# Mutating a nanobody against a MerR regulator

The target is a DNA-binding transcriptional MerR regulator from Actinomycetes, possibly a single domain of it.

Target sequence: MRIGELARATGTTPRALRHYEAAGLIASARASNGYRVYSPAAITRVRNIRHFLDAGLTLEDVAAFESCLDGDVATTSPSPAGLRVAHDRLAALDRRIAAQLEIRTRLANALAHHSIVGV

Starting nanobody, numbered sequentially along the chain: QVQLAETGGGLVQPGGARTLSCAASESISRFHVMGWYRQAPGKPRELVAEIFRNGDTNYGDSLKGRFTISRDNAANTVNLQMNNLAPEDTALYYCNAESLRGGDVLQYWGQGTQVTVSS

Predicted complex (target, then binder):
Amino acid sequence: MRIGELARATGTTPRALRHYEAAGLIASARASNGYRVYSPAAITRVRNIRHFLDAGLTLEDVAAFESCLDGDVATTSPSPAGLRVAHDRLAALDRRIAAQLEIRTRLANALAHHSIVGV
Amino acid sequence: QVQLAETGGGLVQPGGARTLSCAASESISRFHVMGWYRQAPGKPRELVAEIFRNGDTNYGDSLKGRFTISRDNAANTVNLQMNNLAPEDTALYYCNAESLRGGDVLQYWGQGTQVTVSS
């Protein structure tokens, strides 16, 4: 199938698929007319890649789960390396949340020192 | 928010060279792709060069090795070396960066820098 067909079948865009391919997570062949062609198996891989990305993993993190991308990721146990990557990502998210909470707290304190009239 | 700032534009004589630089307000390592596009008056915006995080590059068809994109992680810039410039290279040159959010591509654009090759 062409890149546009794969994008429609998986609910994404051709540009996102180019990112996944550049990361080595999906592969294409070239047809005689120069277009990228993907096997039907790419549908499963793209759906699994998107599952991990939607869970907050980066594209680099997904590389640690390469071996499960062709299968049912819901029933596959992560490797020790995959678990370390997921924990590291969670820790990074926690740091970002803490930074945003600090910003919120500073704004809330500033507002508490000023009268907020009629708004 | 992500800000991209282009420098290095200006007036150039035919056959001349120029380097464009794009500085980002965040680490360029967060973007999966960074690159340069250009738009001449009355023409669609077109890809000039792009560089993926893994170092892979892609160039516009008409640019046949005259242009070289590079990443400088220490300076936090993406640079476009342009050689043997001609009047047809006259355009507004935009820096572009792309990242993923939950599997979807987010794009960021600079304001553009004008390159004018005297006729």

All structures and binding outcomes here come from a structure prediction model, not from measurements.

1. What does p.Arg53Val/p.Val105Pro do to the starting nanobody? Prediction: A large loss, with no reliable pose. Originally, CDR2's Arg53 forms a salt bridge with target Glu60, and CDR3's Val105 rests against target Arg15 and Ala16. Valine removes the charge and proline constrains the backbone, so either could be responsible.

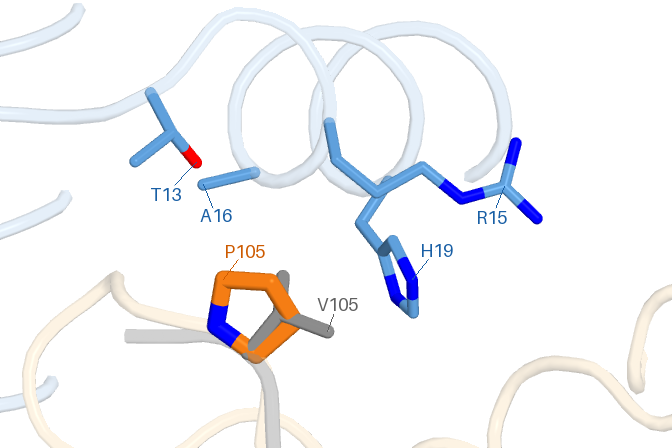
p.Val105Pro near target Arg15 and Ala16, with the old side chain gray, the new one orange and target residues blue. Throughout, dashed lines are the polar contacts of just the one model drawn; some don't hold up in repeat predictions, and the text doesn't count them.

2. How does p.Arg30Asn/p.Phe52Trp/p.Gly103Thr compare with the start? Prediction: It comes out ahead and becomes the running best. Where CDR2's Phe52 meets target Ala22, the broader tryptophan also covers Arg15, Arg18 and His19. In CDR3, Thr103 trades glycine's backbone hydrogen bonds to target Tyr20 and Arg50 for packing against Arg50 and Leu53. CDR1 position 30 has no stable contact either way, while binder Asp56 gains a salt bridge to target Arg30. The larger ring plausibly helps, but its effect is not isolated.

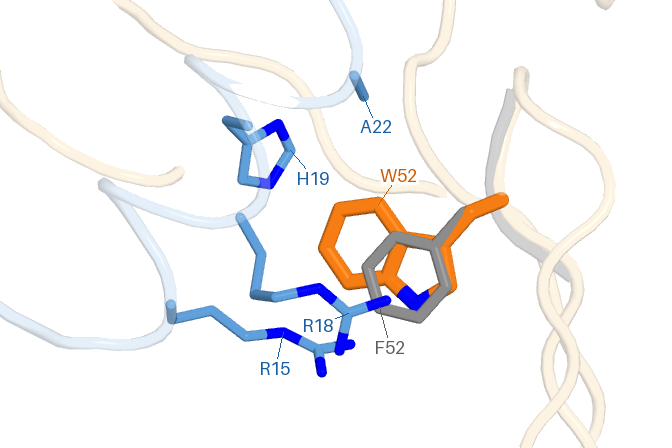
p.Phe52Trp beside target Arg15, Arg18, His19 and Ala22.

3. What follows from p.Trp52Tyr/p.Arg53Ala/p.Thr103Leu? Prediction: A much weaker binder is expected, and its placement is uncertain. Tyrosine may cover less of the target helix than Trp52, and leucine may fit poorly where Thr103 meets target Arg50 and Leu53. Binder Arg53 only grazes target Ala22 and Glu60 beforehand.

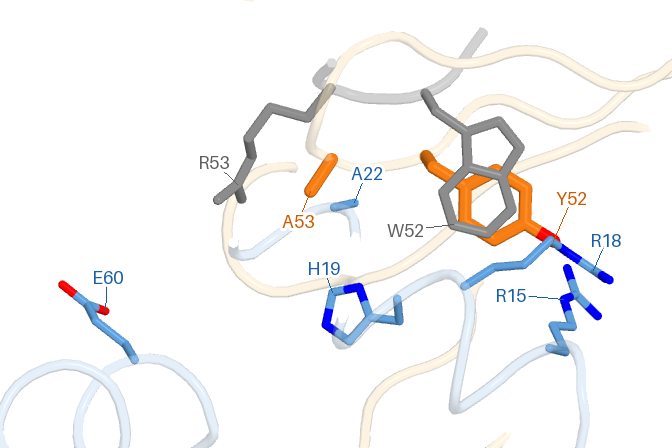
p.Trp52Tyr/p.Arg53Ala with target Arg15, Arg18, His19, Ala22 and Glu60.

4. How does p.Asp56Ser/p.Leu100Phe fare? Prediction: It falls far behind, without a dependable pose. Serine gives up the charge that pairs CDR2's Asp56 with target Arg30 and Arg36. CDR3's Leu100 nestles against target His19, Tyr20 and Leu59, where a rigid aromatic ring may be too bulky.

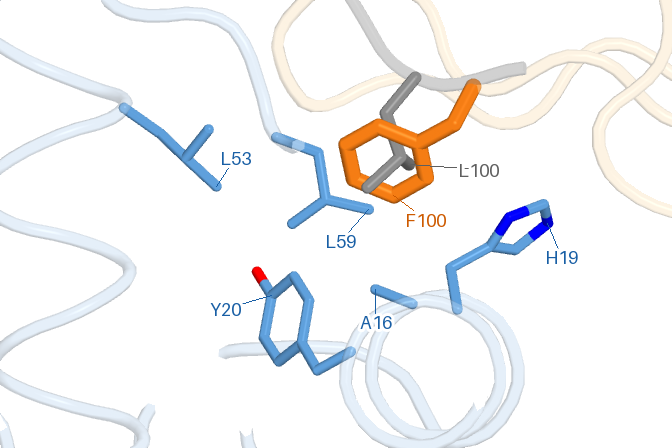
p.Leu100Phe among target His19, Tyr20 and Leu59.

5. Does p.Trp52Tyr/p.Asp56Glu/p.Thr103Val help or hurt? Prediction: The loss is large, and no clear pose emerges. These conservative mutations shrink the ring lying on the target helix, lengthen the acid facing target Arg30 and Arg36, and remove a hydroxyl near target Arg50. Their separate costs are unknown.

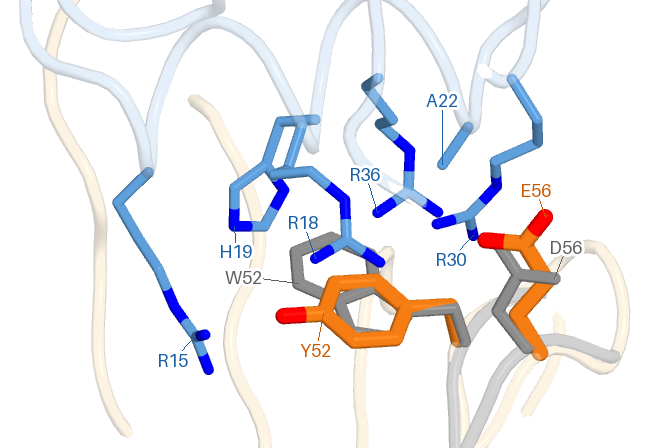
p.Trp52Tyr/p.Asp56Glu with target Arg18, His19, Arg30 and Arg36.

6. What about p.Trp52Phe/p.Asp56Phe/p.Thr103Ala? Prediction: This variant is expected to bind far more weakly and cannot be placed reliably. Binder position 52 reverts to the smaller ring, 56 loses its charge, and 103 offers less surface to target Arg50 and Leu53. Reduced packing is one possible cause.

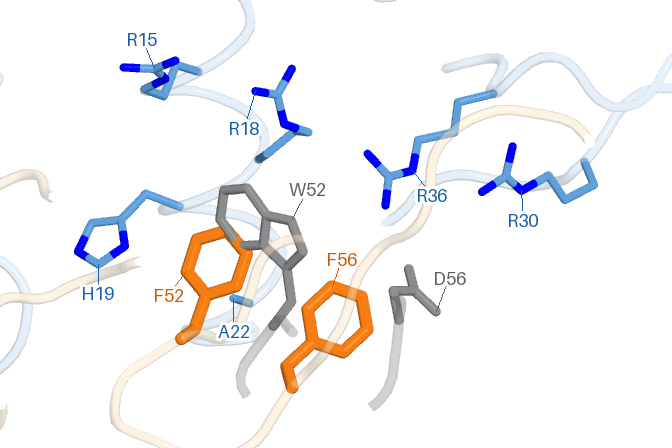
p.Trp52Phe/p.Asp56Phe with target His19, Ala22, Arg30 and Arg36.

7. Where does p.Asp56Asn/p.Ser99Asn land? Prediction: Ahead, making it the running best. Neutral Asn56 drops the salt bridges to target Arg30 and Arg36, so these appear dispensable. CDR3 position 99 only brushes target His19 before and after. Binder Arg53 regains its bridge to target Glu60, and binder Asn54 picks up packing against target Ala22 as binder His32 loses it. The gain may come from these indirect shifts.

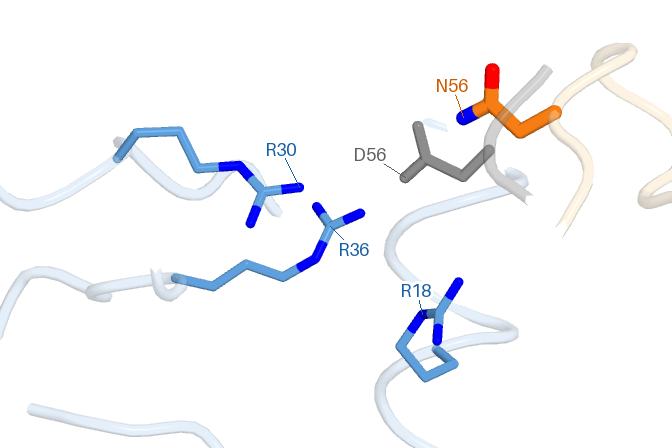
p.Asp56Asn near target Arg18, Arg30 and Arg36.

8. What happens with p.Trp52Gly/p.Val105Glu? Prediction: A large loss, leaving the pose unresolved. Glycine removes the entire ring that spans target Arg15, Arg18, His19 and Ala22. Glutamate puts a charge where valine makes nonpolar contact with target Arg15 and Ala16, which may add to the cost.

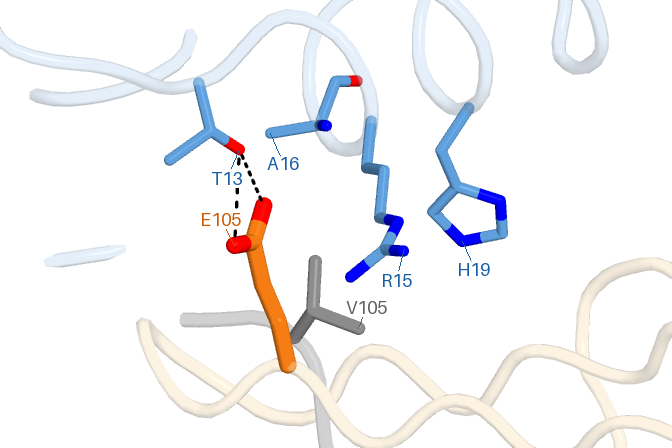
p.Val105Glu beside target Arg15 and Ala16.

9. What is the effect of p.Glu98Gln/p.Asn99His in CDR3? Prediction: It trails the running best by a wide margin. Gln98 keeps the hydrogen bond to target His19 but merely lies against target Arg15, without Glu98's salt bridge. That arginine also loses its bridge to binder Glu50 and its packing with Trp52. His99, like asparagine, only skims target His19, so the lost charge is the likelier cause.

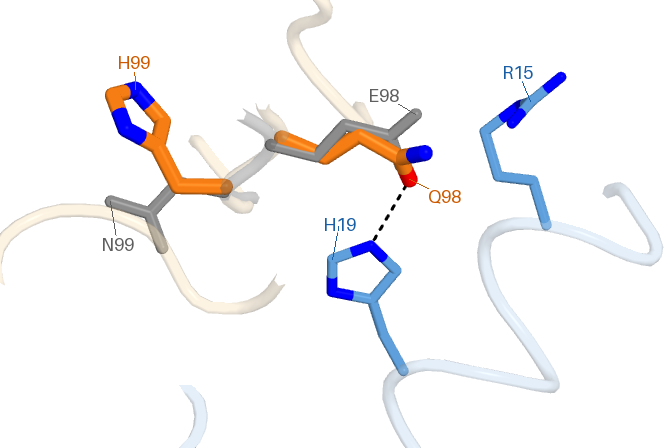
p.Glu98Gln/p.Asn99His with target Arg15 and His19.

10. How does the nanobody respond to p.Asn54Phe/p.Val105Tyr? Prediction: It is expected to be a much weaker binder, with no trustworthy pose. CDR2's Asn54 sits against target Ala22, and Val105 against target Arg15 and Ala16. Such close approaches to a helix may leave little room for aromatic rings.

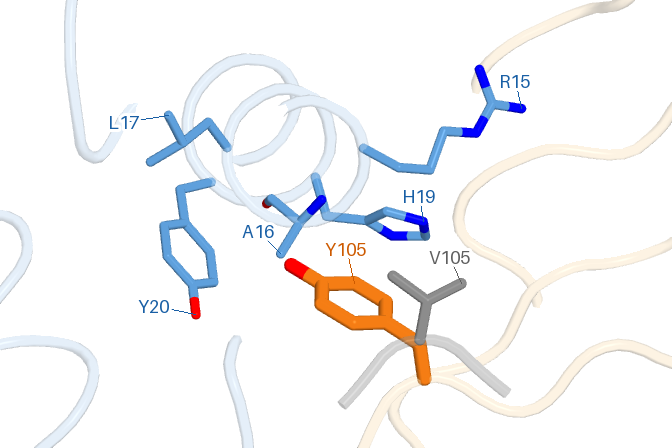
p.Val105Tyr near target Arg15, Ala16, His19 and Tyr20.

11. Is p.Glu50Asp/p.Asn58Glu/p.Glu98His a gain or a loss? Prediction: A large loss. In CDR2, the shorter Asp50 switches from target Arg15 to Arg18, and Glu58 bridges to target Arg18 and Arg36 where asparagine hardly made contact. His98 still hydrogen-bonds to target His19 but has no bridge to Arg15. The new charge pairs apparently cannot replace those with Arg15, though binder His32 also loses contacts.

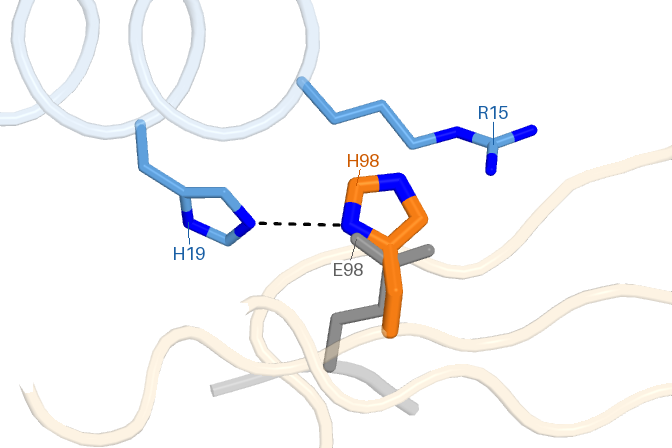
p.Glu98His beside target Arg15 and His19.

12. What comes of p.Arg53Lys/p.Gly102Asp? Prediction: It comes out far behind, with no settled pose. Lysine stays positive but may not reproduce arginine's pairing with target Glu60. CDR3's Gly102 lightly touches target Leu53, so aspartate could bring charge to a nonpolar spot or restrict the loop.

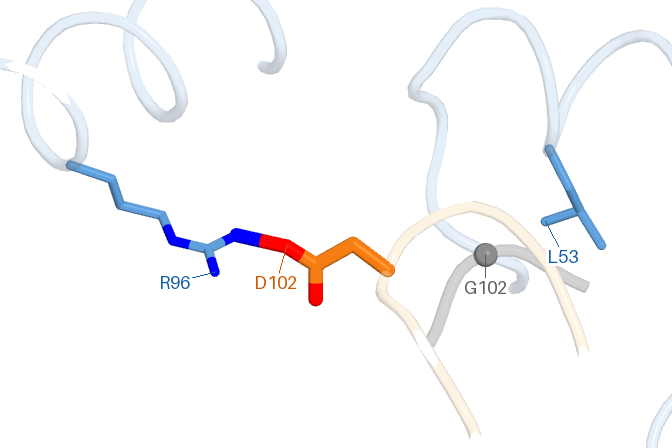
p.Gly102Asp near target Leu53 and Arg96.

13. How does p.Glu98Asp/p.Leu100Asp perform? Prediction: Far weaker binding is expected, and the pose is uncertain. Asp98 may be too short to reach both target Arg15 and His19. Asp100 brings a charge to leucine's place against target His19, Tyr20 and Leu59, where burying it is probably costly.

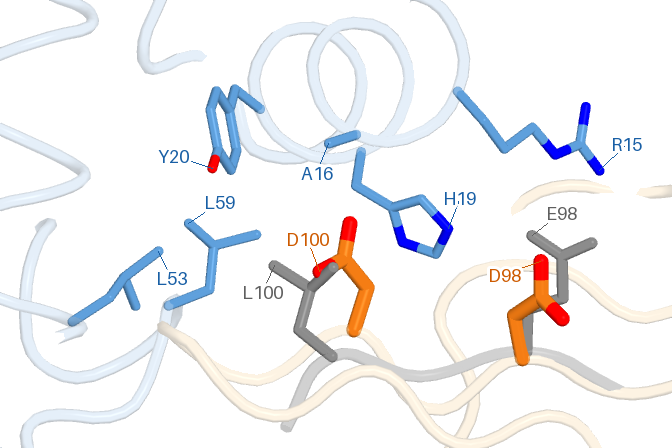
p.Glu98Asp/p.Leu100Asp with target Arg15, His19, Tyr20 and Leu59.

14. What does p.Glu50Asp/p.Glu98Arg/p.Thr103Asp bring? Prediction: A loss, in a different pose. Binder positions 50 and 98 both leave target Arg15: Asp50 grazes target Gly24, while Arg98 hydrogen-bonds to the backbone of target Ala22. Position 103 moves from target Arg50 and Leu53 to His19, Thr58 and Leu59. Repulsion between Arg98 and target Arg15 may drive the rearrangement.

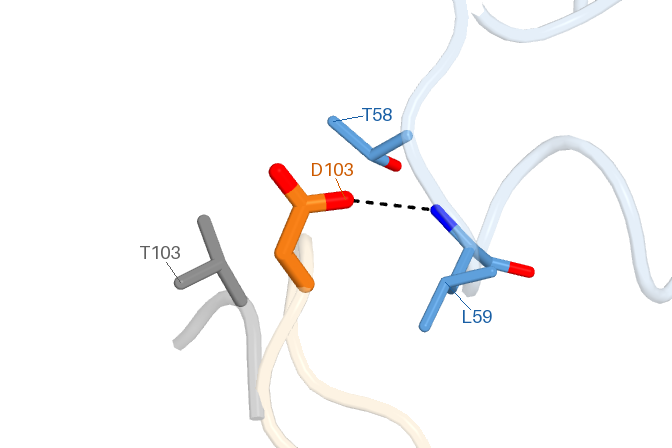
p.Thr103Asp beside target Thr58 and Leu59.

15. How does p.Glu98Ala/p.Asn99Thr/p.Gly102Arg compare? Prediction: It lags far behind and has no reliable placement. Alanine cannot supply Glu98's bonds to target Arg15 and His19, and arginine adds bulk and charge near target Leu53. Binder position 99 has little contact to lose.

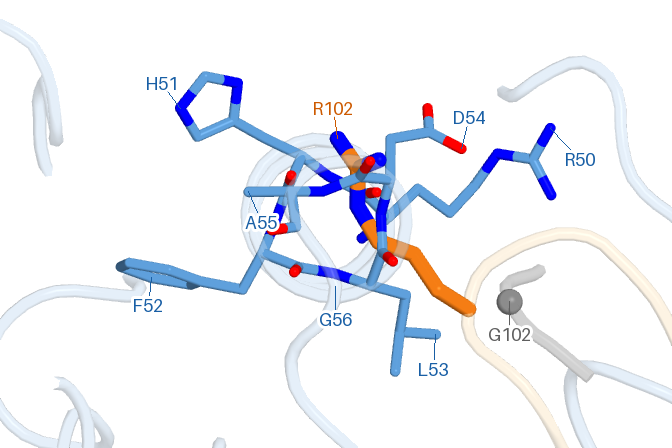
p.Gly102Arg near target Arg50, Leu53 and Asp54.

16. What results from p.Glu50Gly/p.Leu100Asn? Prediction: A large loss, without a convincing pose. Glycine removes an acidic partner of target Arg15, and polar asparagine probably suits target Tyr20 and Leu59 less well than leucine does.

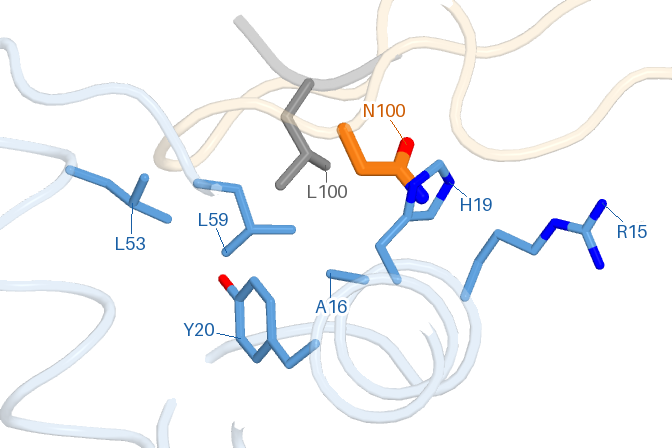
p.Leu100Asn among target His19, Tyr20 and Leu59.

17. What about p.Arg101Ile/p.Val105Ile in CDR3? Prediction: It is expected to be a stronger binder and becomes the running best. Position 101 has no lasting target contact either way, and Ile105 stays against target Arg15 but no longer Ala16. Binder Glu98 gains packing with target His19, while binder His32 loses its hydrogen bond there and Thr103 its packing with target Arg50. These contacts do not clearly explain the gain.

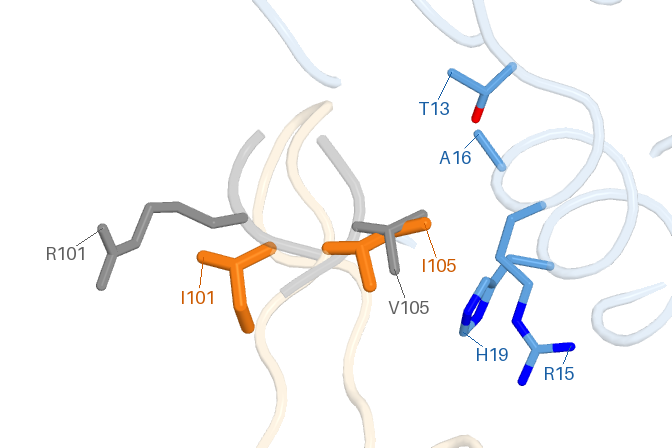
p.Arg101Ile/p.Val105Ile with target Arg15, Ala16 and His19.

18. Where does p.Glu50Leu/p.Asn54Phe/p.Leu100Gly stand? Prediction: Far behind, with its pose undetermined. Leucine cannot form Glu50's bridge to target Arg15, phenylalanine cannot make Asn54's hydrogen bond to the backbone of target Ala22, and glycine offers no side chain to target His19, Tyr20 and Leu59. Any of these could contribute.

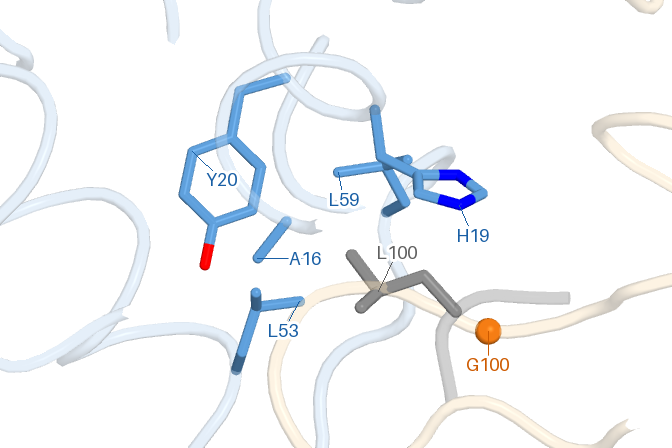
p.Leu100Gly among target His19, Tyr20 and Leu59.

The overall best is variant 17, which carries p.Arg30Asn/p.Phe52Trp/p.Asp56Asn/p.Ser99Asn/p.Arg101Ile/p.Gly103Thr/p.Val105Ile. It comes out far ahead of the start in the prediction, with a moderately confident interface.

Its sequence: QVQLAETGGGLVQPGGARTLSCAASESISNFHVMGWYRQAPGKPRELVAEIWRNGNTNYGDSLKGRFTISRDNAANTVNLQMNNLAPEDTALYYCNAENLIGTDILQYWGQGTQVTVSS

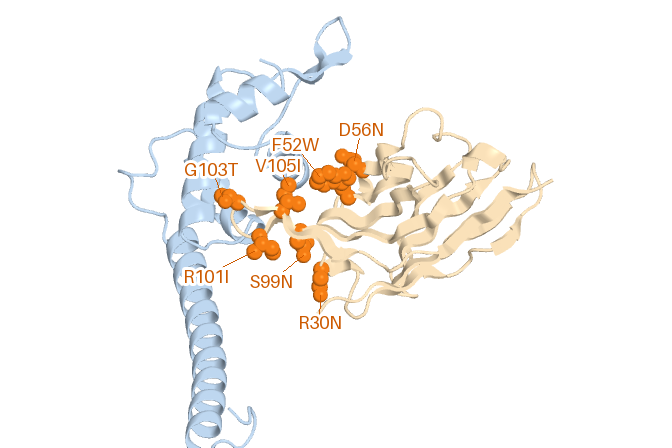
The whole final complex, with the target pale blue, the binder pale orange and side chains that differ from the start as orange spheres.

What does this target want from a binder? The predictions favor a grip on the target helix that carries Arg15, His19 and Ala22. Glutamates at binder positions 50 and 98 pair with target Arg15, and Glu98 also hydrogen-bonds to target His19. A broad tryptophan at 52 lies along the helix, while Asn54 bonds to the backbone of target Ala22. Aliphatic side chains suit binder position 100, against target His19, Tyr20 and Leu59, and position 105, against target Arg15. Binder His32 adds packing with target His19 and Leu59.

The predictions disfavor shortening or neutralizing either glutamate, shrinking Trp52, making Leu100 polar, aromatic or tiny, placing aromatic rings at 54 or 105, and adding charge at 102. Every variant combines mutations, so these preferences are inferences about positions never tested alone.